Side-chain swaps in an antibody Fv against a molybdopterin synthase subunit

Target, the molybdopterin synthase sulfur carrier subunit from Halobacteria: MDVTVYGPLRAATEAKTVEVTVDGDTVGAVITAFVDAYPRAESQLVDEGGDLRPSVRVMVDGDSADRDERVPPDATIELFPAMRGG

Starting Fv: VH: EVQLLESGGGLVQPGGSLRLSCAASGFTSSTGIMSWVRQAPGKGLEWVSSIHIRSGYTYYADSVKGRFTISRDNSKNTLYLQMNSLRAEDTAVYYCARMILRYSDGGFLTYVWGQGTTVTVSS VL: QAVLTQPASLSASPGASASLTCTLRSGINVEDQFIYWYQQKPGSPPQYLLRYLTDEYKQQGSGVPSRFSGSKDASANAGILLISGLQSEDEADYYCMIVRKNRLVFGGGTKLTVL

The predicted pose of the binder on its target:
């Protein structure tokens, strides 16, 4: 599954788009797999309890999506972390 | 460079059938979304149907459900729209569009459009 | 109620600015949506201009002049396409679009006339 990242997440991936192997079919499963592959991104995406931070935006094929929403196996995923001090 | 070329448009009677094709060139990707979007004479853009290229998941506008079938042949990089039980209101230019991720421009999602093929449904 | 509402027409003078609005219906928050903008000239397919989520997350189409820009008016629940320094070639139909539940949703379009 291709995951395109924006803002500070690019420092963690050192790339604009990465391929991630996801076990599951939800936005939550994608985030879990991404953080497992790129642990330095964890604090930008999830809080200490493992919940997606409210300021993080996830787009599935250009549509806004929540953690529990299902993701087609060949969807294009975009991750937008919060920007501070803008 | 991604290019899309529609074909198969023409004049057909109400109740008839027509099959549109969209040949894609300039890439070999087996993933992403392809869509049909139509525009009736003097009217705006109307989404018709989409397909996930690899998984084959399909989506249809309510106005065409049960009459139109979207499909693809990945070996030929070709998208199809089978249109059955055609009505006068299906008269339009039909565009093929591909959702792409532009790596060179910061990795953003956009749609590339073909030139269109004209369908006229008339007695 | 239409999902996206655009005024049918707008006129502006060469060198001036035009502000094209795209209002989302109640129940869809403009702040959560990428707003896509397309230009269409007579006899041609639509051409991608830009998309806008926030000032931090926006993308201009390749070759699209910087005088085209996106913004939002949250109080009106609307996306905005601003065209500054209007030129005669900017006379066209302009469509906004969002992606919602795997569907492409277009506005009705605005015909921009440059007098």
């Amino acid at each position: 599954m291709d995951v395109t990242v924006y803002g500070p997440l690019r420092a963690a991936t050192e790339a604009k788009t990465v391929e991630v192997t996801v076990d599951g079919d939800t936005v939550g499963a994608v985030i879990t797999a991404f953080v497992d592959a790129y642990p330095r991104a964890e604090s930008q995406l999830v809080d200490e309890g493992g919940d997606l931070r409210p300021s993080v935006r996830v787009m599935v094929d250009g549509d806004s999506a929540d953690r529990d929403e299902r993701v087609p196996p060949d969807a294009t995923i975009e991750l937008f972390p919060a920007m501070r001090g803008g | 460079e991604v290019q899309l070329l529609e074909s198969g448009g023409g004049l057909v009677q109400p109740g008839g059938s027509l099959r549109l094709s969209c040949a894609a060139s300039g890439f070999t990707s087996s993933t992403g979304i392809m869509s049909w979007v139509r525009q009736a004479p003097g009217k705006g853009l109307e989404w018709v149907s989409s397909i996930h290229i690899r998984s084959g998941y399909t989506y249809y506008a309510d106005s065409v459900k049960g009459r139109f079938t979207i499909s693809r042949d990945n070996s030929k990089n070709t998208l199809y729209l089978q249109m059955n039980s055609l009505r006068a209101e299906d008269t339009a230019v039909y565009y093929c569009a591909r959702m792409i991720l532009r790596y060179s421009d910061g990795g953003f999602l956009t749609y590339v459009w073909g030139q269109g093929t004209t369908v006229t449904v008339s007695s | 109620q239409a999902v996206l509402t655009q005024p049918a027409s707008l006129s502006a003078s060469p060198g001036a600015s035009a502000s094209l609005t795209c209002t989302l219906r109640s129940g869809i928050n403009v702040e959560d949506q990428f707003i896509y903008w397309y230009q269409q000239k007579p006899g041609s397919p639509p051409q991608y201009l830009l998309r806008y989520l926030t000032d931090e997350y926006k993308q201009q189409g390749s070759g699209v002049p910087s005088r085209f820009s996106g913004s939002k008016d949250a109080s009106a629940n609307a996306g905005i396409l601003l065209i500054s320094g209007l030129q005669s070639e900017d006379e066209a139909d302009y469509y906004c679009m969002i992606v919602r539940k795997n569907r492409l949703v277009f506005g009705g379009g605005t015909k921009l006339t440059v007098l």

Binder residues carry HC or LC for heavy or light chain, numbered sequentially along each; residues without a prefix are the target's. Every structure and effect here is predicted by a model, and no binding has been measured.

The site spans strand residues Y6, M59, E78 and F80 and loops bearing the acidic D61, D63 and D74. Initially, LC covers those strand residues and D63, while HC meets D61 and P72 to D74 and reaches Y6 and R10 with CDR-H3. Each mutant is built on the best design so far, the parent.

Mutant 1. LC D32K is predicted to boost binding. In CDR-L1, the aspartate only grazes M59 and S64, whereas the lysine residue makes a backbone hydrogen bond to S64. The gain may reflect loop placement more than charge. The swap is kept.

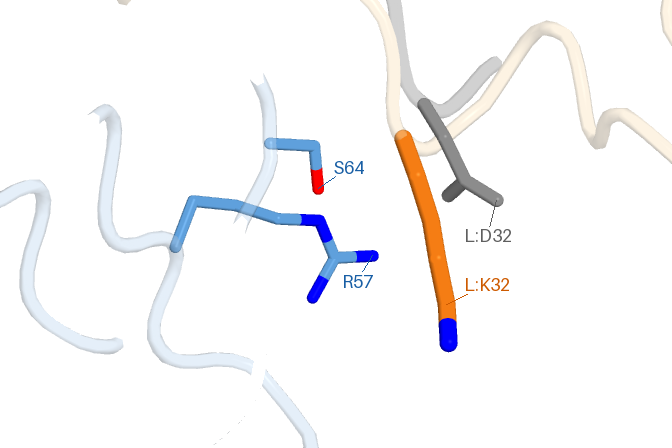
LC D32K beside R57 and S64, with the old side chain gray, the new one orange and target residues blue. The close-ups each come from a single predicted structure, whose polar contacts are dashed; the text follows the consensus of the predictions, so the two can differ.

Mutant 2. HC I33N + LC F34Y is predicted to destabilize the complex severely. In the parent, HC I33 rests against D61, and LC F34 against M59 and F80. The mutant cannot be placed reliably, so its contacts are unknown. Added polarity may spoil either packing site, and both swaps are dropped.

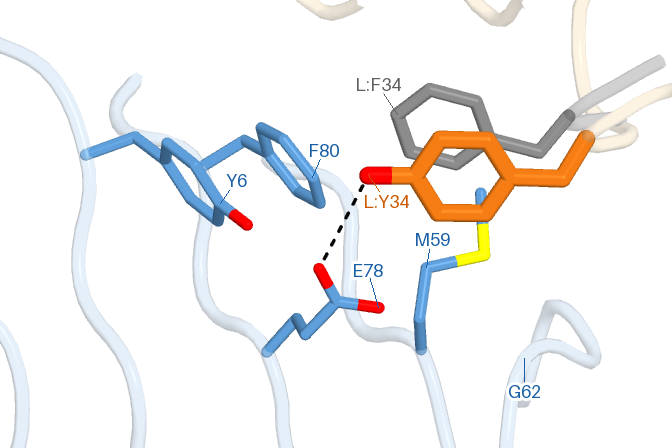
LC F34Y among Y6, M59, E78 and F80.

Mutant 3. HC T31K + HC R54K is predicted to bind more tightly. In CDR-H1, a threonine that skims D74 becomes a lysine salt-bridged to D2. HC K54 preserves the arginine's packing and backbone hydrogen bond with D74. HC H52 regains a hydrogen bond to D74, and HC L109 settles against E78. The new charge pair plausibly helps, and both swaps carry forward.

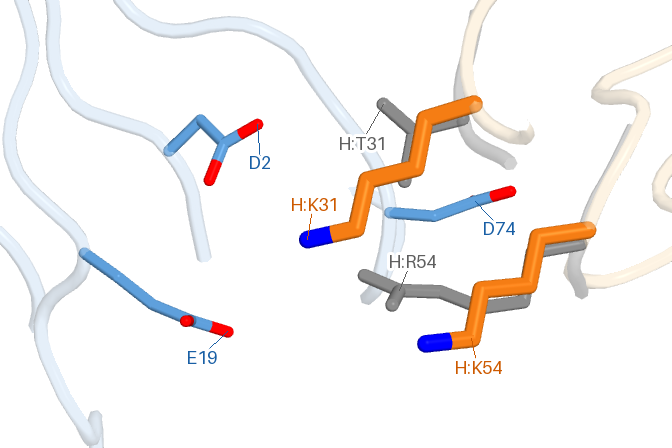
HC T31K + HC R54K with D2, E19 and D74.

Mutant 4. HC Y103D + LC E31G + LC R100H is predicted to stabilize the complex. HC Y103 in CDR-H3 packs and hydrogen-bonds with T17, while the aspartate merely brushes K16. The LC positions stay marginal, near R57 and D63 respectively. These contacts do not explain the gain, though an acid near K16 may be favorable. All three swaps are kept.

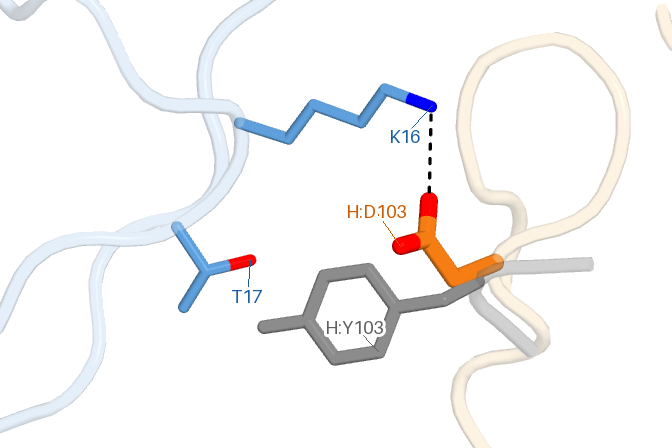
HC Y103D near K16 and T17.

Mutant 5. HC M99R + LC E56L is predicted to diminish binding. The CDR-H3 arginine still lies against D61 and adds a hydrogen bond to its backbone; the CDR-L2 leucine meets M83 as the glutamate does. HC L101 gains contact with T76, but HC L109 leaves E78. Confining a charge without a salt bridge may be costly. The parent stays.

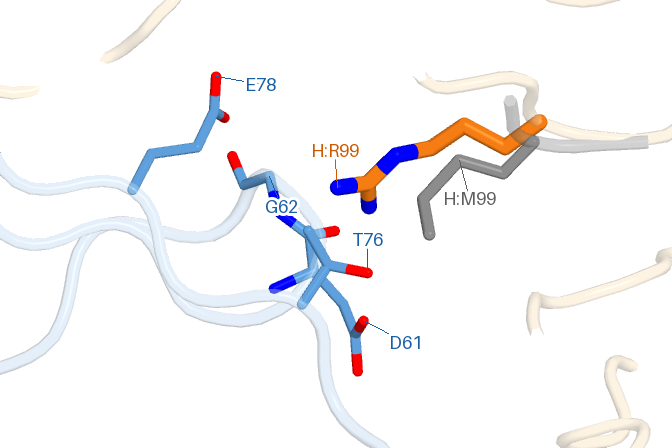
HC M99R with D61, G62, T76 and E78.

Mutant 6. LC Q33Y leaves predicted binding about unchanged. The CDR-L1 glutamine hardly reaches D63 and S64, and the tyrosine leans on S64. Extra packing on this small polar residue seems to be worth little, and the swap is not kept.

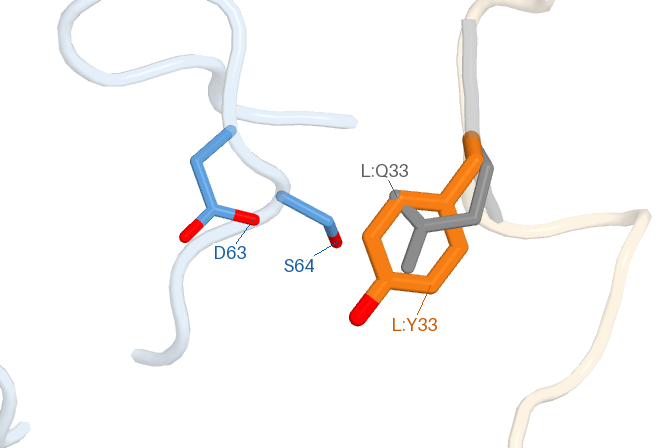
LC Q33Y beside D63 and S64.

Mutant 7. HC H52F + LC R51N is predicted to bind more weakly. Phenylalanine maintains packing in CDR-H2 but cannot make the histidine's hydrogen bonds to D61 and D74. The asparagine loses the framework arginine's salt bridge with E78 and hydrogen bond to Y6. New contacts, including HC F108 against Y6 and F80, apparently cannot replace these polar links. Neither swap is kept.

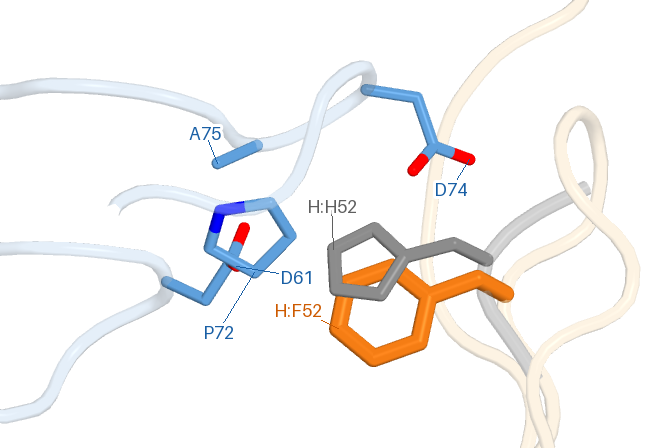
HC H52F among D61, P72, D74 and A75.

Mutant 8. HC M99D + LC F34A + LC R51L is predicted to diminish binding sharply. HC D99 puts negative charge beside D61, where methionine had packed. LC A34 loses F80 and scarcely reaches M59, and LC L51 abandons Y6 and E78. Repulsion, lost packing and the broken salt bridge could each contribute. The parent stands.

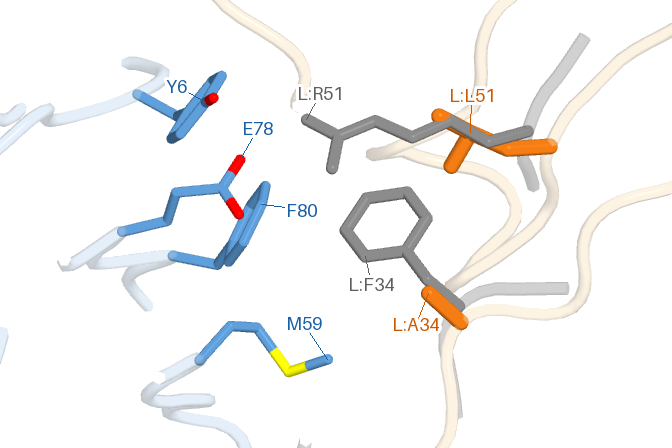
LC F34A + LC R51L with Y6, M59, E78 and F80.

Mutant 9. HC G107I + LC Y57L is predicted to bind far more weakly. LC Y57 in CDR-L2 lies against Y6, F80 and M83 and hydrogen-bonds to the P81 backbone; leucine retains only F80. HC I107 trades glycine's backbone hydrogen bond to Y6 for packing on T4 and K16. Losing the broad ring and its hydroxyl is a likely cost. Both swaps are discarded.

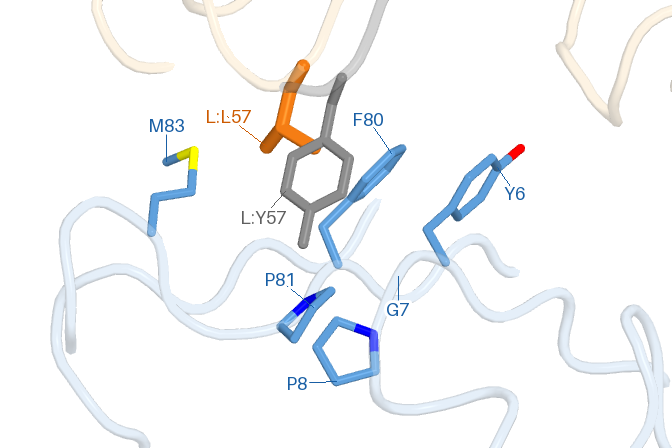
LC Y57L among Y6, F80, P81 and M83.

Mutant 10. LC K32D + LC Q33R is predicted to bind about as tightly as the parent. LC R33 gains a salt bridge with D63 and packing on S64. LC D32 makes the backbone hydrogen bond to S64, which the lysine lacks in this parent, so that bond does not require lysine. The swaps may offset each other, and neither is kept.

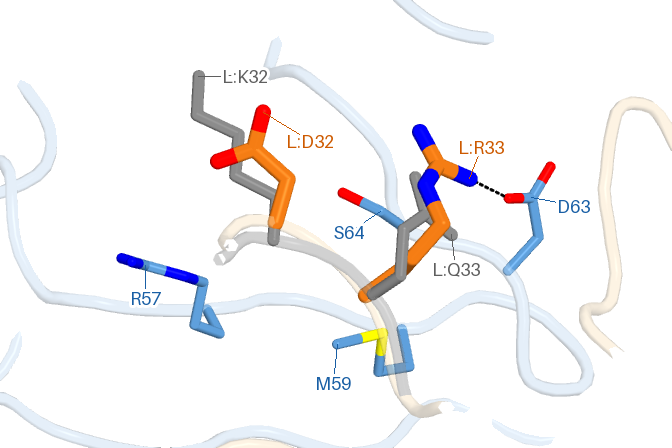
LC K32D + LC Q33R near R57, M59, D63 and S64.

Mutant 11. HC G107D + LC R51Y is predicted to destabilize the complex greatly. HC D107 keeps the backbone hydrogen bond to Y6 and adds salt bridges with R10 and K16, though HC G106 releases R10. LC Y51 makes no lasting contact. The arginine's lost hold on Y6 and E78 probably outweighs the new charge pairs. The parent is retained.

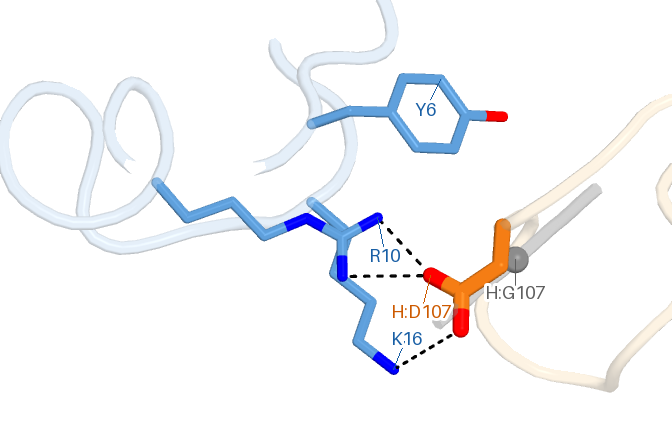
HC G107D with Y6, R10 and K16.

Mutant 12. HC I100V has essentially no effect on predicted binding. Neither side chain at this CDR-H3 position steadily touches the target, so removing a methyl group presumably matters little. Isoleucine stays.

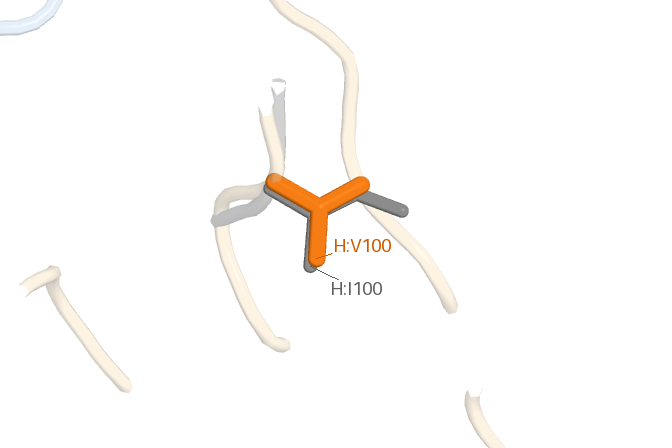
HC I100V, with no target residue near enough to draw.

Mutant 13. LC F34M + LC L53F is predicted to bind much more weakly. LC M34 holds M59 but loses F80. In CDR-L2, leucine spans R57, M59 and F80, while phenylalanine meets only R57. HC contacts with T4 and R10 also go. Both replacements are hydrophobic, which suggests that shape matters around F80. They are dropped.

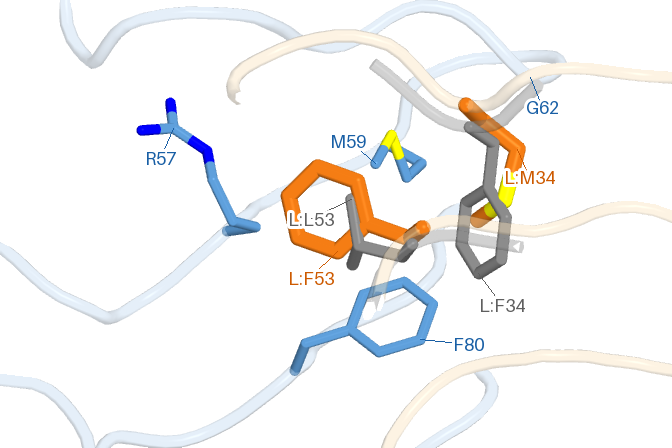
LC F34M + LC L53F beside R57, M59, G62 and F80.

Mutant 14. HC G106D + HC F108D is predicted to boost binding. Both CDR-H3 aspartates only skim the target, near Y6 and, for HC D106, R10. The backbone hydrogen bond to R10 passes from HC G106 to HC D105, and HC G107 loses its bond to Y6. The contacts offer no clear explanation, but a more acidic loop may complement R10 and K16. This becomes the parent.

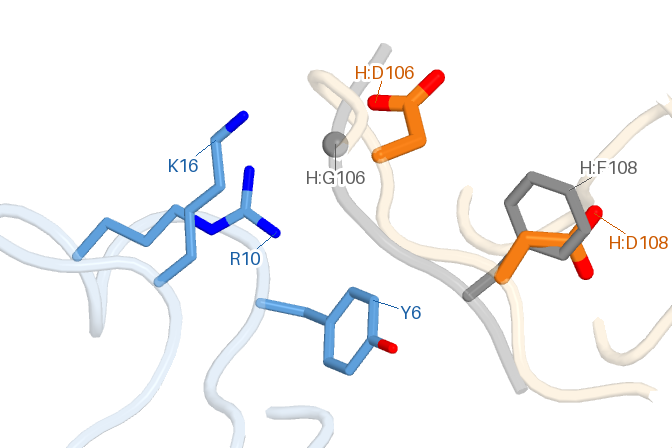
HC G106D + HC F108D near Y6, R10 and K16.

Mutant 15. HC K31Y + LC V99Y is predicted to destabilize the complex. HC Y31 forfeits the salt bridge with D2 and finds no steady substitute. In CDR-L3, tyrosine covers G62 and D63 just as valine does. The missing charge pair is the likelier cause, and neither swap carries forward.

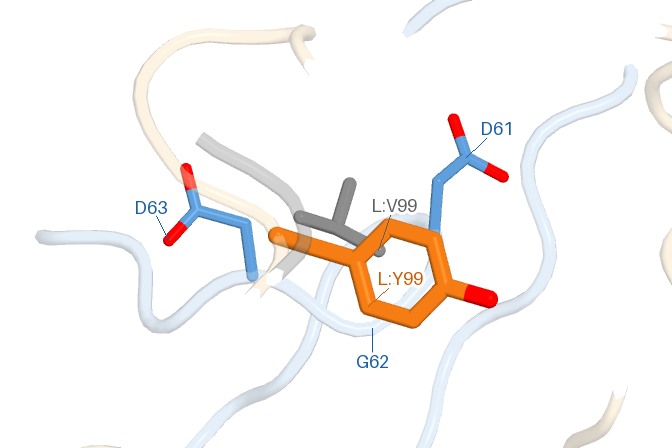
LC V99Y beside D61, G62 and D63.

Mutant 16. HC M99S + HC G107W is predicted to diminish binding. Serine gives up the methionine's packing on D61. Tryptophan, replacing a glycine with little contact, lies against T4, Y6 and K16 and hydrogen-bonds with Y6 and T17, while HC D105 loses R10. The added surface apparently fails to repay those losses. The parent stays.

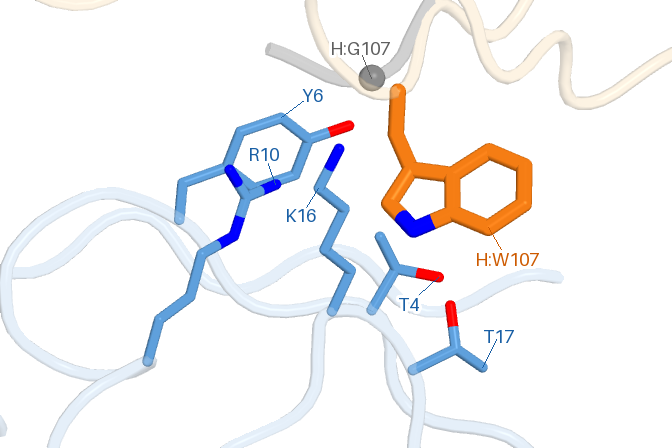
HC G107W among T4, Y6, R10, K16 and T17.

Mutant 17. With HC S55N + HC Y57L, the complex is predicted to be about as stable as before. In CDR-H2, asparagine exchanges serine's hydrogen bonds to D74 for one to the P73 backbone, and leucine loses most of tyrosine's packing on P72 and P73. HC H52 and HC K54 also lose bonds to D74. The contacts leave this tolerance unexplained. Neither swap is kept.

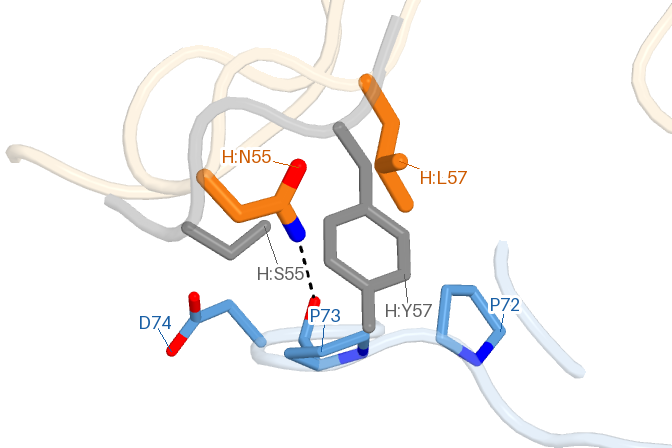
HC S55N + HC Y57L with P72, P73 and D74.

Mutant 18. HC Y57L + LC K32E is predicted to bind more weakly. The leucine keeps P72 but loses P73, and the glutamate loses the backbone hydrogen bond to S64. Since HC Y57L is tolerated in mutant 17, suspicion falls on LC K32E, although that comparison does not isolate it. The parent is unchanged.

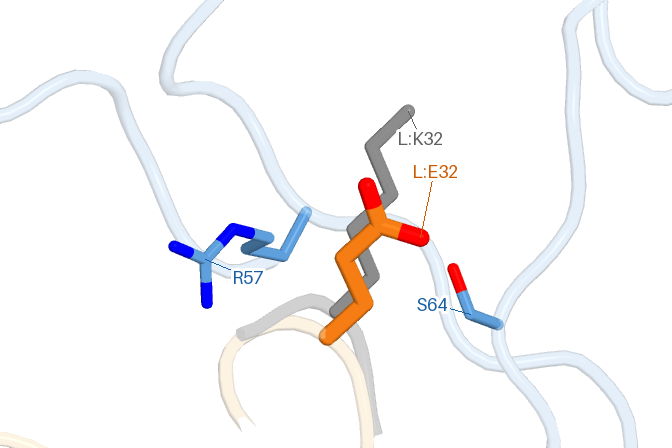
LC K32E near R57 and S64.

The best design is mutant 14, predicted to bind far more tightly than the starting Fv. It carries HC T31K + HC R54K + HC Y103D + HC G106D + HC F108D + LC E31G + LC D32K + LC R100H, and its interface is modelled with confidence.

Final Fv: VH: EVQLLESGGGLVQPGGSLRLSCAASGFTSSKGIMSWVRQAPGKGLEWVSSIHIKSGYTYYADSVKGRFTISRDNSKNTLYLQMNSLRAEDTAVYYCARMILRDSDDGDLTYVWGQGTTVTVSS VL: QAVLTQPASLSASPGASASLTCTLRSGINVGKQFIYWYQQKPGSPPQYLLRYLTDEYKQQGSGVPSRFSGSKDASANAGILLISGLQSEDEADYYCMIVHKNRLVFGGGTKLTVL

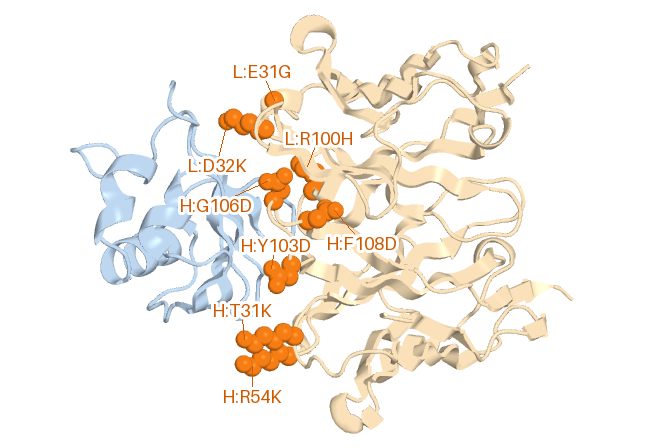
The whole final complex, with the target pale blue, the binder pale orange and side chains that differ from the start as orange spheres.

The predictions favor a closely fitted hydrophobic patch over M59 and F80: phenylalanine at LC 34, leucine at LC 53 and tyrosine at LC 57, which also reaches Y6, P81 and M83. Beside it they favor arginine at LC 51, linking E78 and Y6. Every mutant altering these positions is predicted to bind more weakly, though each includes another swap.

Around this patch, the models favor lysine at HC 31 for D2, a hydrogen-bonding histidine at HC 52 between D61 and D74, and neutral methionine at HC 99 against D61. Lysine over aspartate at LC 32 is the only gain shown by a single swap. An acidic CDR-H3 appears to suit the region of R10 and K16, with HC D103 salt-bridged to K16 in the final model.

The predictions argue against reshaping the side chains around F80, placing an acid beside D61, or giving up the salt bridges to E78 and D2. Extra contacts at LC 33 or HC 107 bring no predicted gain in the mutants tried.